# Mutating a minibinder against an archaeal winged helix protein

The target was an ArnR1-like winged helix-turn-helix domain-containing protein from Archaea.

Target sequence, possibly a single domain of the protein: MPNVLRALACHGRLKPTHITYKANVNCSALKACLDFLMERNLIKEQSINKKRQTRKVYSITDLGLTALRNVKKINNALHVFEEPNIPGIELPYENMRTPF

Starting binder sequence: MSDKKIKKLANELLELIISLFGEMEIDDEMSDAMDELFEAANEEEDPKKKMKKPVKKLYKLVKKLVKKTGKEKAKKALKKIEKMMKELGVSPN

Predicted structure:
């Protein structure tokens, strides 16, 4: 799920095929993920009509951007050592490819 | 064939086409047809009826890709499309 938010934050408005590709999410799981994010107002769906073709595109909301920043804060907090006697500091790695 | 099984075939076809392109960008015509199939596969009412048009579009596009490239993954995708067309009762024309 954070991978979908990151893809929309990075690339803007995307159609489902591009979300699957950019976020590395299985097609079978994509609908459930989109529904979950829309239910929480983290993304929005827009229907684009072009000569009798209705297509759905998705974009991140301001709340979705806030949620993405909070996930990053939580990940950083989980990688910080509690006991500061540190011979070498291990910086947090980006785990942006890890599915939630 | 049940709606659940045809939806599963649709998802498998979409994954196969995505894997065929790998890191290459999928052109707009192909990706638009794939999006139509994705939406049809997630319809609660009569997904088979809504799949007919995008599956016919994908047949034409993937057939051209097979002729142009000869790739085994494209041939596999074409075979899966032909199976879906049989189950949907549609023809290439």
């Amino acid at each position: 799920m954070p991978n979908v938010l990151r893809a929309l934050a990075c690339h803007g408005r995307l159609k489902p095929t591009h979300i699957t590709y950019k976020a590395n999410v299985n097609c079978s799981a994509l609908k459930a993920c989109l529904d979950f994010l829309m239910e929480r107002n983290l993304i929005k769906e827009q229907s684009i009509n072009k000569k009798r073709q209705t297509r759905k595109v998705y974009s991140i909301t301001d709340l979705g951007l806030t949620a993405l920043r909070n996930v990053k804060k939580i990940n950083n907090a989980l990688h910080v050592f509690e006991e500061p006697n540190i011979p070498g500091i291990e910086l947090p790695y980006e785990n942006m490819r890890t599915p939630f | 064939m049940s709606d659940k099984k045809i939806k599963k075939l649709a998802n498998e076809l979409l994954e196969l086409i995505i894997s065929l392109f790998g890191e290459m960008e999928i052109d707009d015509e192909m990706s638009d047809a794939m999006d139509e199939l994705f939406e049809a596969a997630n319809e609660e009412e009569d997904p088979k009826k809504k799949m007919k048009k995008p599956v016919k579009k994908l047949y034409k596009l993937v057939k051209k890709l097979v002729k142009k490239t000869g790739k085994e993954k494209a041939k596999k995708a074409l075979k899966k499309i032909e199976k879906m067309m049989k189950e949907l009762g549609v023809s290439p024309n």

All structures and changes in binding described here were computational predictions, not laboratory measurements.

## Round 1: D28F/M34N/N42D

D28F/M34N/N42D ranked far worse than the starting design, which remained the reference. In the binder's second helix, Asp28 had grazed target Lys15, Met34 had rested on target Thr17, and Asn42 had lain against target Lys31. The variant could not be placed reliably on the target. Replacing methionine with a shorter, polar side chain may have cost useful packing, but the mutations were not tested separately.

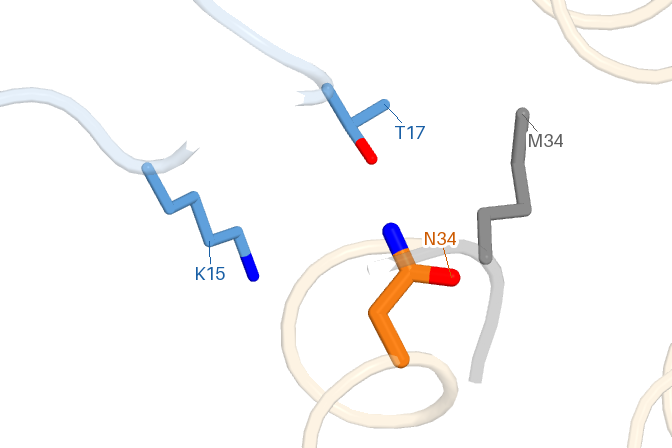
M34N near target Lys15 and Thr17, with the variant overlaid on the earlier pose, the old side chain gray, the new one orange and target residues blue. Throughout, dashed lines are the polar contacts of just the one model drawn; the discussion ignores those that don't recur across predictions.

## Round 2: I26S/D35L/E39Q

I26S/D35L/E39Q was predicted to be highly damaging and was discarded. Binder Asp35 had formed a salt bridge with target Lys15 and hydrogen bonds to the backbone and side chain of target Thr17. Binder Glu39 had hydrogen-bonded to the backbone of target Lys56, while Ile26, in a binder loop, had only brushed the target. No dependable binding mode emerged. Leucine can supply none of aspartate's polar interactions, making D35L a plausible cause.

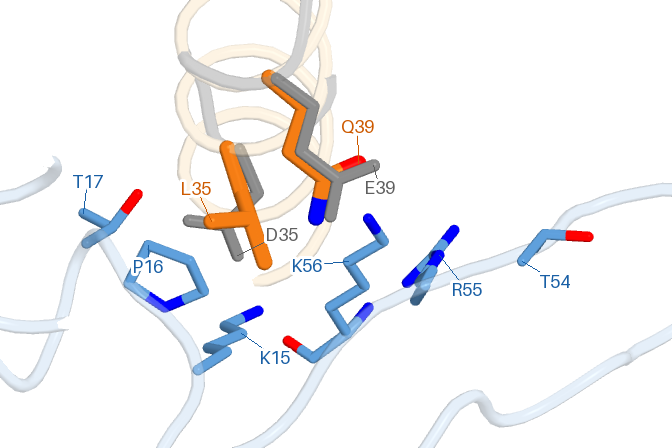
D35L and E39Q overlaid on the earlier pose, near target Lys15, Thr17 and Lys56.

## Round 3: F21M

Predicted binding improved with F21M, which became the reference. Phe21, in the binder's first helix, had made no lasting target contact, whereas methionine settled against target Thr17 and Tyr21. The flexible chain probably fitted this surface more readily than a rigid ring. The gain came even though the backbones of binder Gly22 and Glu23 lost their hydrogen bonds to target Tyr21.

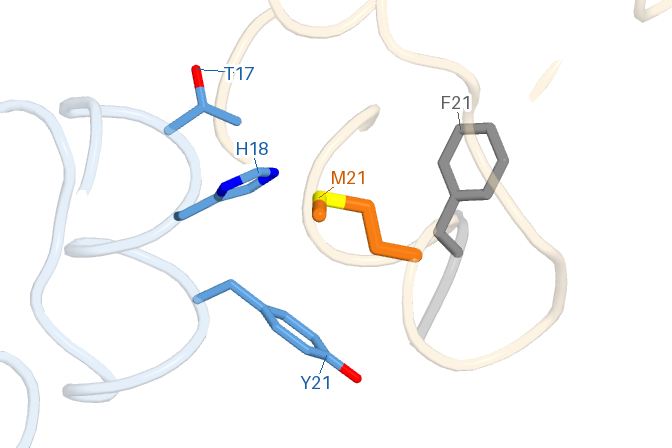
F21M beside target Thr17, His18 and Tyr21.

## Round 4: E15N/I18V/M24V

E15N/I18V/M24V was expected to enhance affinity and was carried forward. Like the glutamate before it, binder Asn15 touched target Cys27 and hydrogen-bonded to its backbone, but it added a hydrogen bond to target Asn26. Binder Val18 preserved isoleucine's packing against target Thr20 and Tyr21, and binder loop position 24 had no steady contact before or after. The shorter, neutral amide may have suited this polar site better, though its contribution was not isolated.

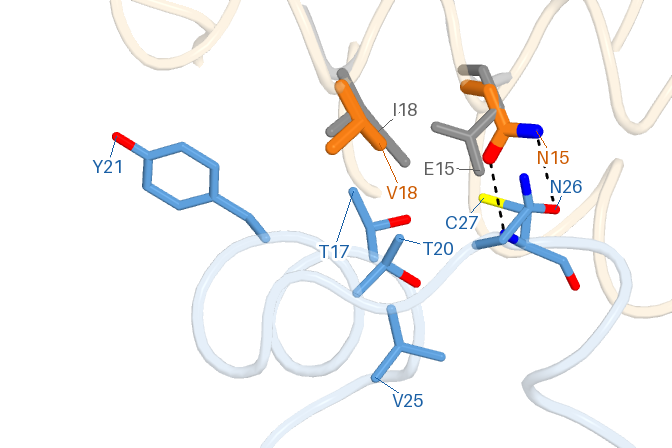
I18V and E15N with target residues including Thr20, Tyr21, Asn26 and Cys27.

## Round 5: N15Y

N15Y was predicted to destabilize the complex, so the reference kept Asn15. Tyrosine only skimmed target Asn26 and Cys27, giving up the hydrogen bonds and packing that asparagine had made there. The large ring apparently could not bring a polar group to the same spot.

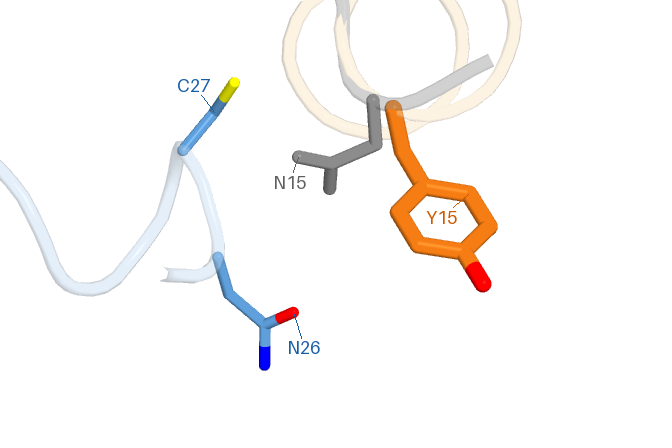
N15Y next to target Asn26 and Cys27.

## Round 6: L14I/D32T

L14I/D32T ranked worse and was dropped. Binder position 14 lay against target Cys27 as either leucine or isoleucine, while binder position 32 traded its salt bridge with target Lys15 for a hydrogen bond. Elsewhere, binder Asp28 gained a salt bridge to that lysine, and binder Phe38 reached target Cys27. Either the lost charge or the weaker helix preference of the beta-branched replacements could have outweighed those gains.

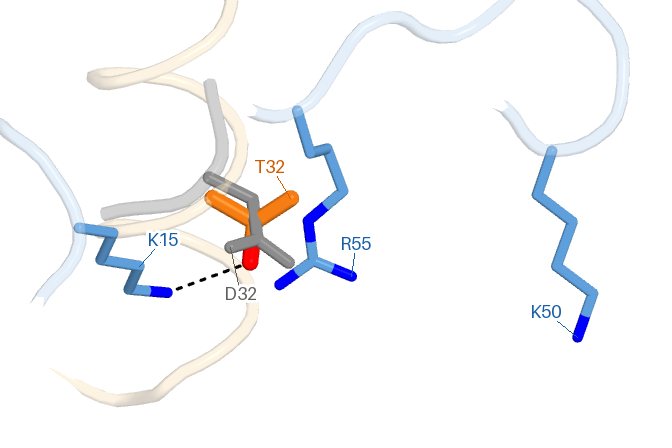
D32T among target Lys15, Lys50 and Arg55.

## Round 7: M21F

The reversion M21F left predicted binding essentially unchanged, and Met21 stayed in the reference. Phenylalanine kept the contact with target Tyr21 but not with target Thr17. Binder Asp35 gained packing against that threonine, and binder Ser31 lost its backbone hydrogen bond to it. In the starting design the ring had made no steady contact, so methionine's earlier advantage seemed to depend on the surrounding sequence.

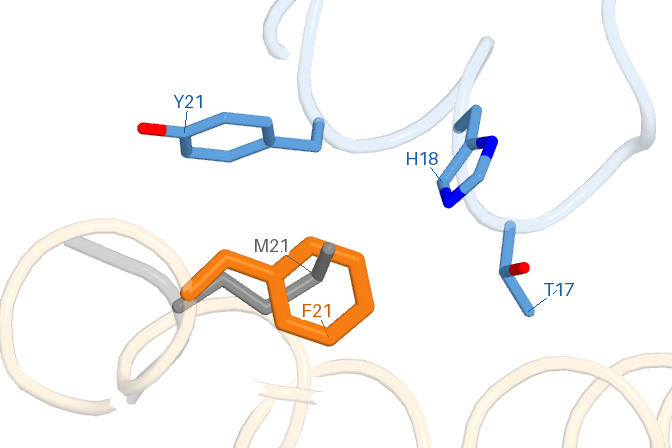
M21F near target Thr17, His18 and Tyr21.

## Round 8: K4P/S31T

K4P/S31T was predicted to be advantageous, and both mutations entered the reference. Binder position 4 made no persistent target contact in either form. Binder Thr31 kept serine's hydrogen bond to target Lys15 and its packing against target Thr17, but lost the backbone hydrogen bond to the latter. These contacts did not explain the improvement, which could have come from either mutation.

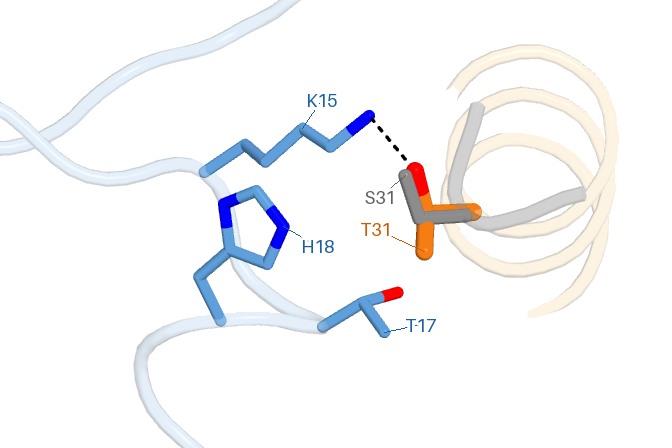
S31T beside target Lys15, Thr17 and His18.

## Round 9: D35N/F38L/K80L

D35N/F38L/K80L was expected to reduce affinity sharply and was not kept. The variant had no trustworthy placement on the target. D35N removed the charge that had paired with target Lys15, and F38L removed the ring that had covered target Pro16, Leu30 and Lys31. Lys80, in the binder's fourth helix, had not engaged the target. Either interface mutation could have been responsible, and an effect of K80L on the fold was not excluded.

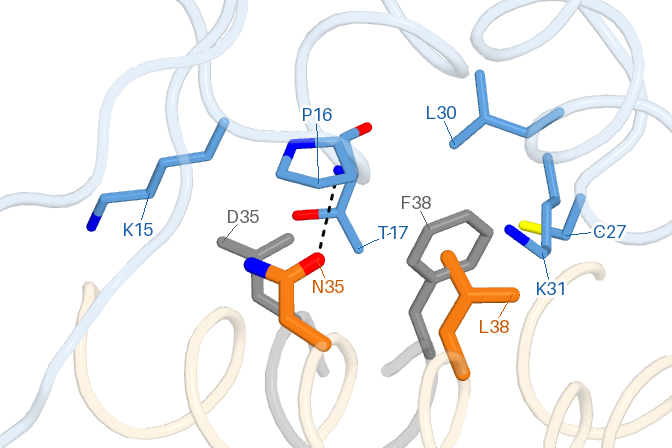
D35N and F38L with target residues including Lys15, Pro16, Thr17, Leu30 and Lys31.

## Round 10: L14V/T31N/D35L

Predicted binding was greatly reduced by L14V/T31N/D35L, and the reference stood. Binder Leu14 had leaned on target Cys27, while binder Thr31 and Asp35 had both held target Lys15 and Thr17. The new arrangement was too uncertain for contacts to be read. As in round 2, suspicion fell on putting a hydrocarbon where a carboxylate had met a positive charge and a backbone amide.

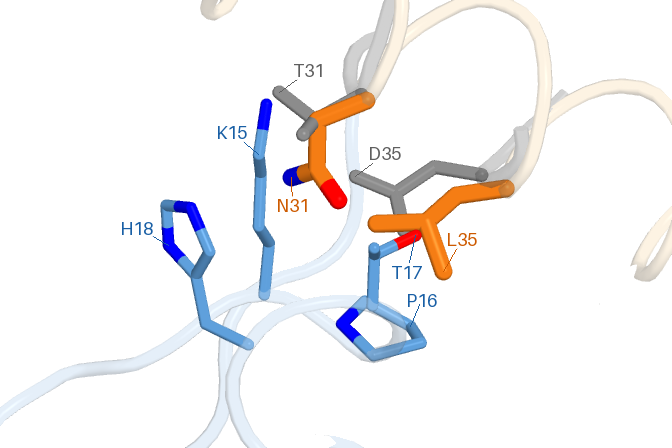
D35L and T31N superimposed on the earlier pose, with target Lys15, Pro16, Thr17 and His18.

## Round 11: N15H/M21E/T31Q

N15H/M21E/T31Q ranked far worse and was set aside. The binder shifted, its His15 leaving target Asn26 and Cys27 for target Thr20 and Tyr21. Binder Glu21 hydrogen-bonded to target His18 in place of methionine's packing, and binder Gln31 lay against target Lys15 and Arg55 while hydrogen-bonding to target Thr17.

Binder Asn11 moved from target Ser28 to Asn26 and Cys27, binder Val18 lost target Thr20, and binder Asp32 lost its salt bridge to target Lys15. The new contacts apparently did not compensate for the original fit.

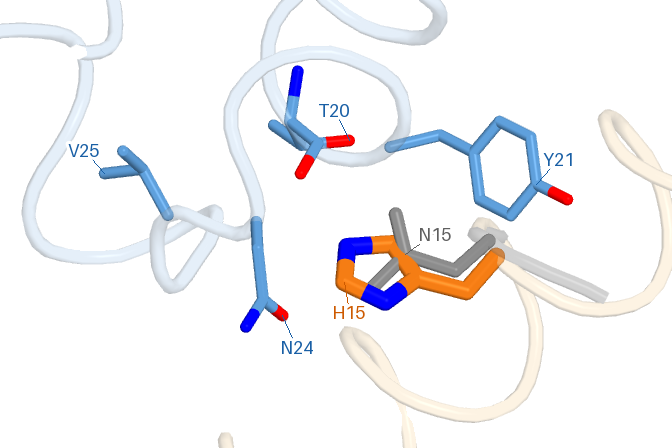
N15H near target Thr20, Tyr21, Asn24 and Val25, with the old binder laid onto the new pose.

## Round 12: E43A/S91P

E43A/S91P was predicted to be tolerated, ranking about level with the reference, and was not adopted. Both positions sat in binder loops and lacked steady target contacts before and after, consistent with the neutral result.

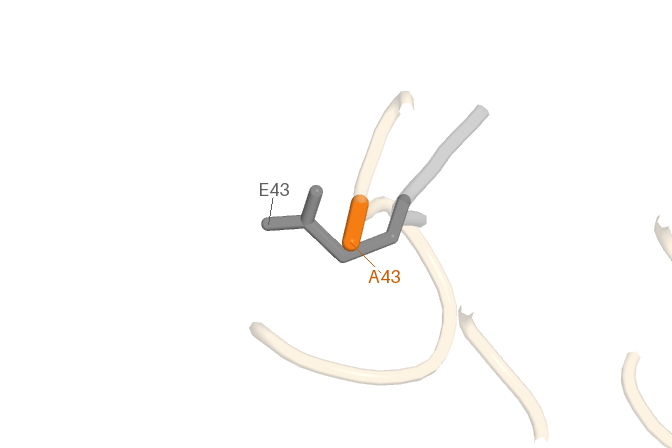
E43A, with no target residue close enough to be drawn.

## Round 13: S19A/F38W

With S19A/F38W, predicted binding was about the same, and the reference was retained. Binder position 19 did not engage the target in either form. Binder Trp38 kept phenylalanine's contacts with target Pro16, Leu30 and Lys31, extended to target Cys27 and Leu34, and hydrogen-bonded to the cysteine's backbone. The site seemed to have room for a larger aromatic ring, but the added contacts brought no net benefit in this pair.

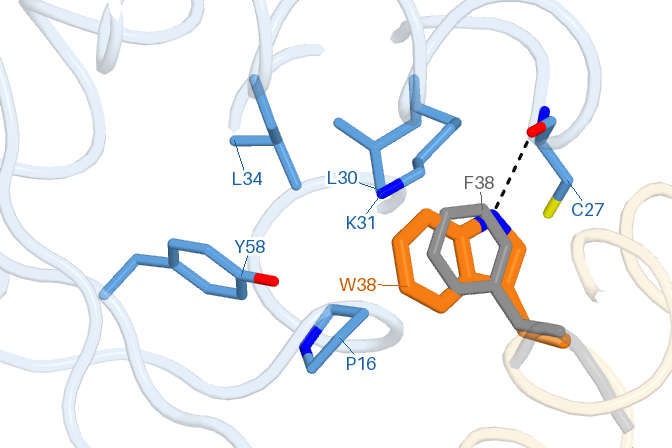
F38W among target Pro16, Cys27, Leu30, Lys31, Leu34 and Tyr58.

## Round 14: M21L/E39A

M21L/E39A was predicted to be damaging and was discarded. Binder Leu21 touched target Tyr21 but no longer Thr17, and binder Ala39 lost glutamate's contact with target Lys56. A new salt bridge between binder Asp32 and target Arg55 did not make up the difference. Because M21F had given up the same threonine contact without penalty, E39A was a reasonable, though unconfirmed, suspect.

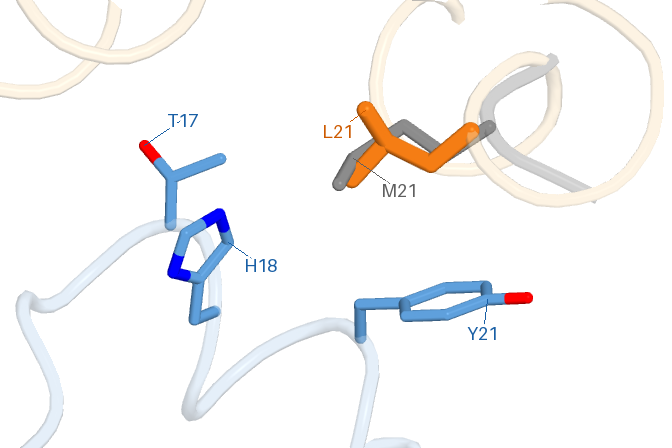
M21L next to target Thr17, His18 and Tyr21.

## Round 15: G22I/E39D

G22I/E39D was expected to reduce affinity, leaving the reference in place. Binder position 22 only grazed target Tyr21 as either residue. Binder Asp39 kept glutamate's charge but scarcely reached target Lys56, suggesting that length mattered there. Binder Met21 also lost its packing against target Thr17, perhaps disturbed by its bulkier neighbor.

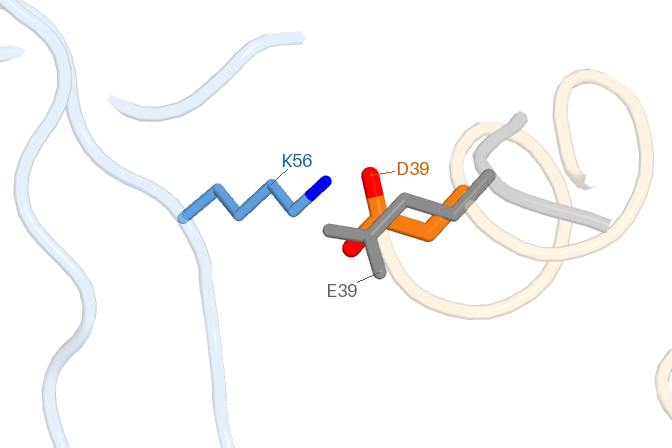
E39D beside target Lys56.

## Round 16: L14V/N15G/N42D

L14V/N15G/N42D was predicted to destabilize the complex severely and was dropped. Binder Val14 still met target Cys27, and binder Asp42 still met target Lys31, but Gly15 lost all of asparagine's interactions with target Asn26 and Cys27. Binder Met21 lost target Thr17, while binder Asp32 gained a salt bridge to target Arg55 and binder Phe38 reached target Cys27. Glycine, which also tends to loosen helices, offered the likeliest explanation.

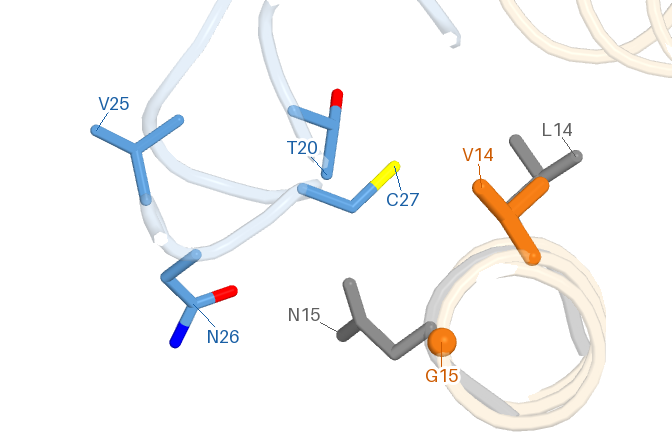
N15G and L14V near target Thr20, Val25, Asn26 and Cys27.

## Round 17: T31N/M34S/D35L

T31N/M34S/D35L ranked far worse than the reference and was not kept. These positions on the binder's second helix had all contacted target Thr17, with Thr31 and Asp35 also holding target Lys15. No credible bound arrangement remained, probably because so much of this cluster was replaced at once.

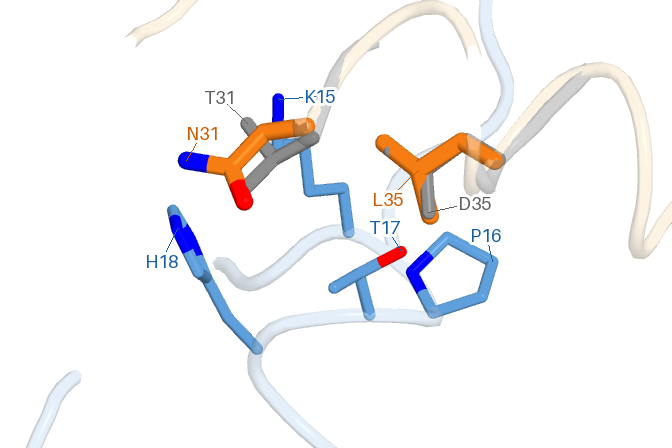
D35L and T31N overlaid on the earlier pose, near target Lys15, Pro16, Thr17 and His18.

## The final design

The best design was the reference from round 8, carrying K4P/E15N/I18V/F21M/M24V/S31T. It ranked far better than the start, and its interface was predicted with confidence.

Final binder sequence: MSDPKIKKLANELLNLIVSLMGEVEIDDEMTDAMDELFEAANEEEDPKKKMKKPVKKLYKLVKKLVKKTGKEKAKKALKKIEKMMKELGVSPN

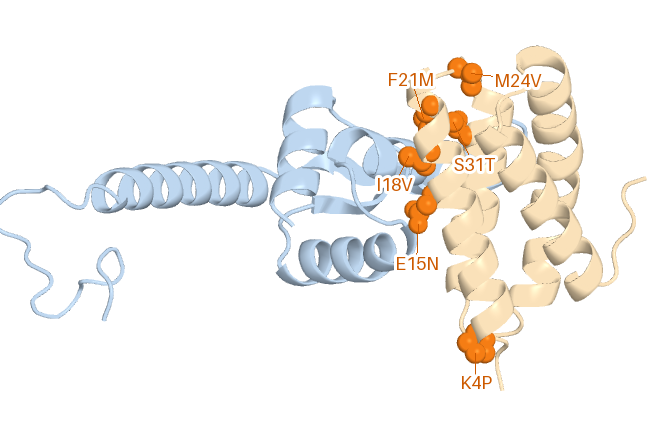
The whole final complex, with the target pale blue, the binder pale orange and side chains that differ from the start as orange spheres.

## What the predictions favored

On the binder's second helix, the predictions favored a cluster around target Lys15 and Thr17: acidic Asp32 and Asp35, a small hydroxyl-bearing residue at 31, and methionine packing at 34. Every variant lacking Asp35 ranked far worse, although each carried other mutations. Farther along, binder position 38 suited phenylalanine or tryptophan against target Pro16, Leu30 and Lys31, and position 39 suited glutamate, long enough to reach target Lys56. Binder Asn42 rested on target Lys31 and was never tested alone.

On the first helix, they favored a compact hydrogen-bonding residue, Asn15, at target Asn26 and Cys27. Nonpolar binder residues flanked it: Leu14 on target Cys27, Val18 on target Thr20 and Tyr21, and Met21 on target Thr17 and Tyr21, with phenylalanine at 21 comparable in a later background.

The clearest single mutation to avoid was tyrosine at binder position 15. Combined mutations also argued against glycine there, against removing the charge at 32 or 35, against shortening 39, and against polar replacements at 21 or 34. Overall, the predictions favored preserving well-placed polar interactions and the packing around them over simply adding contacts.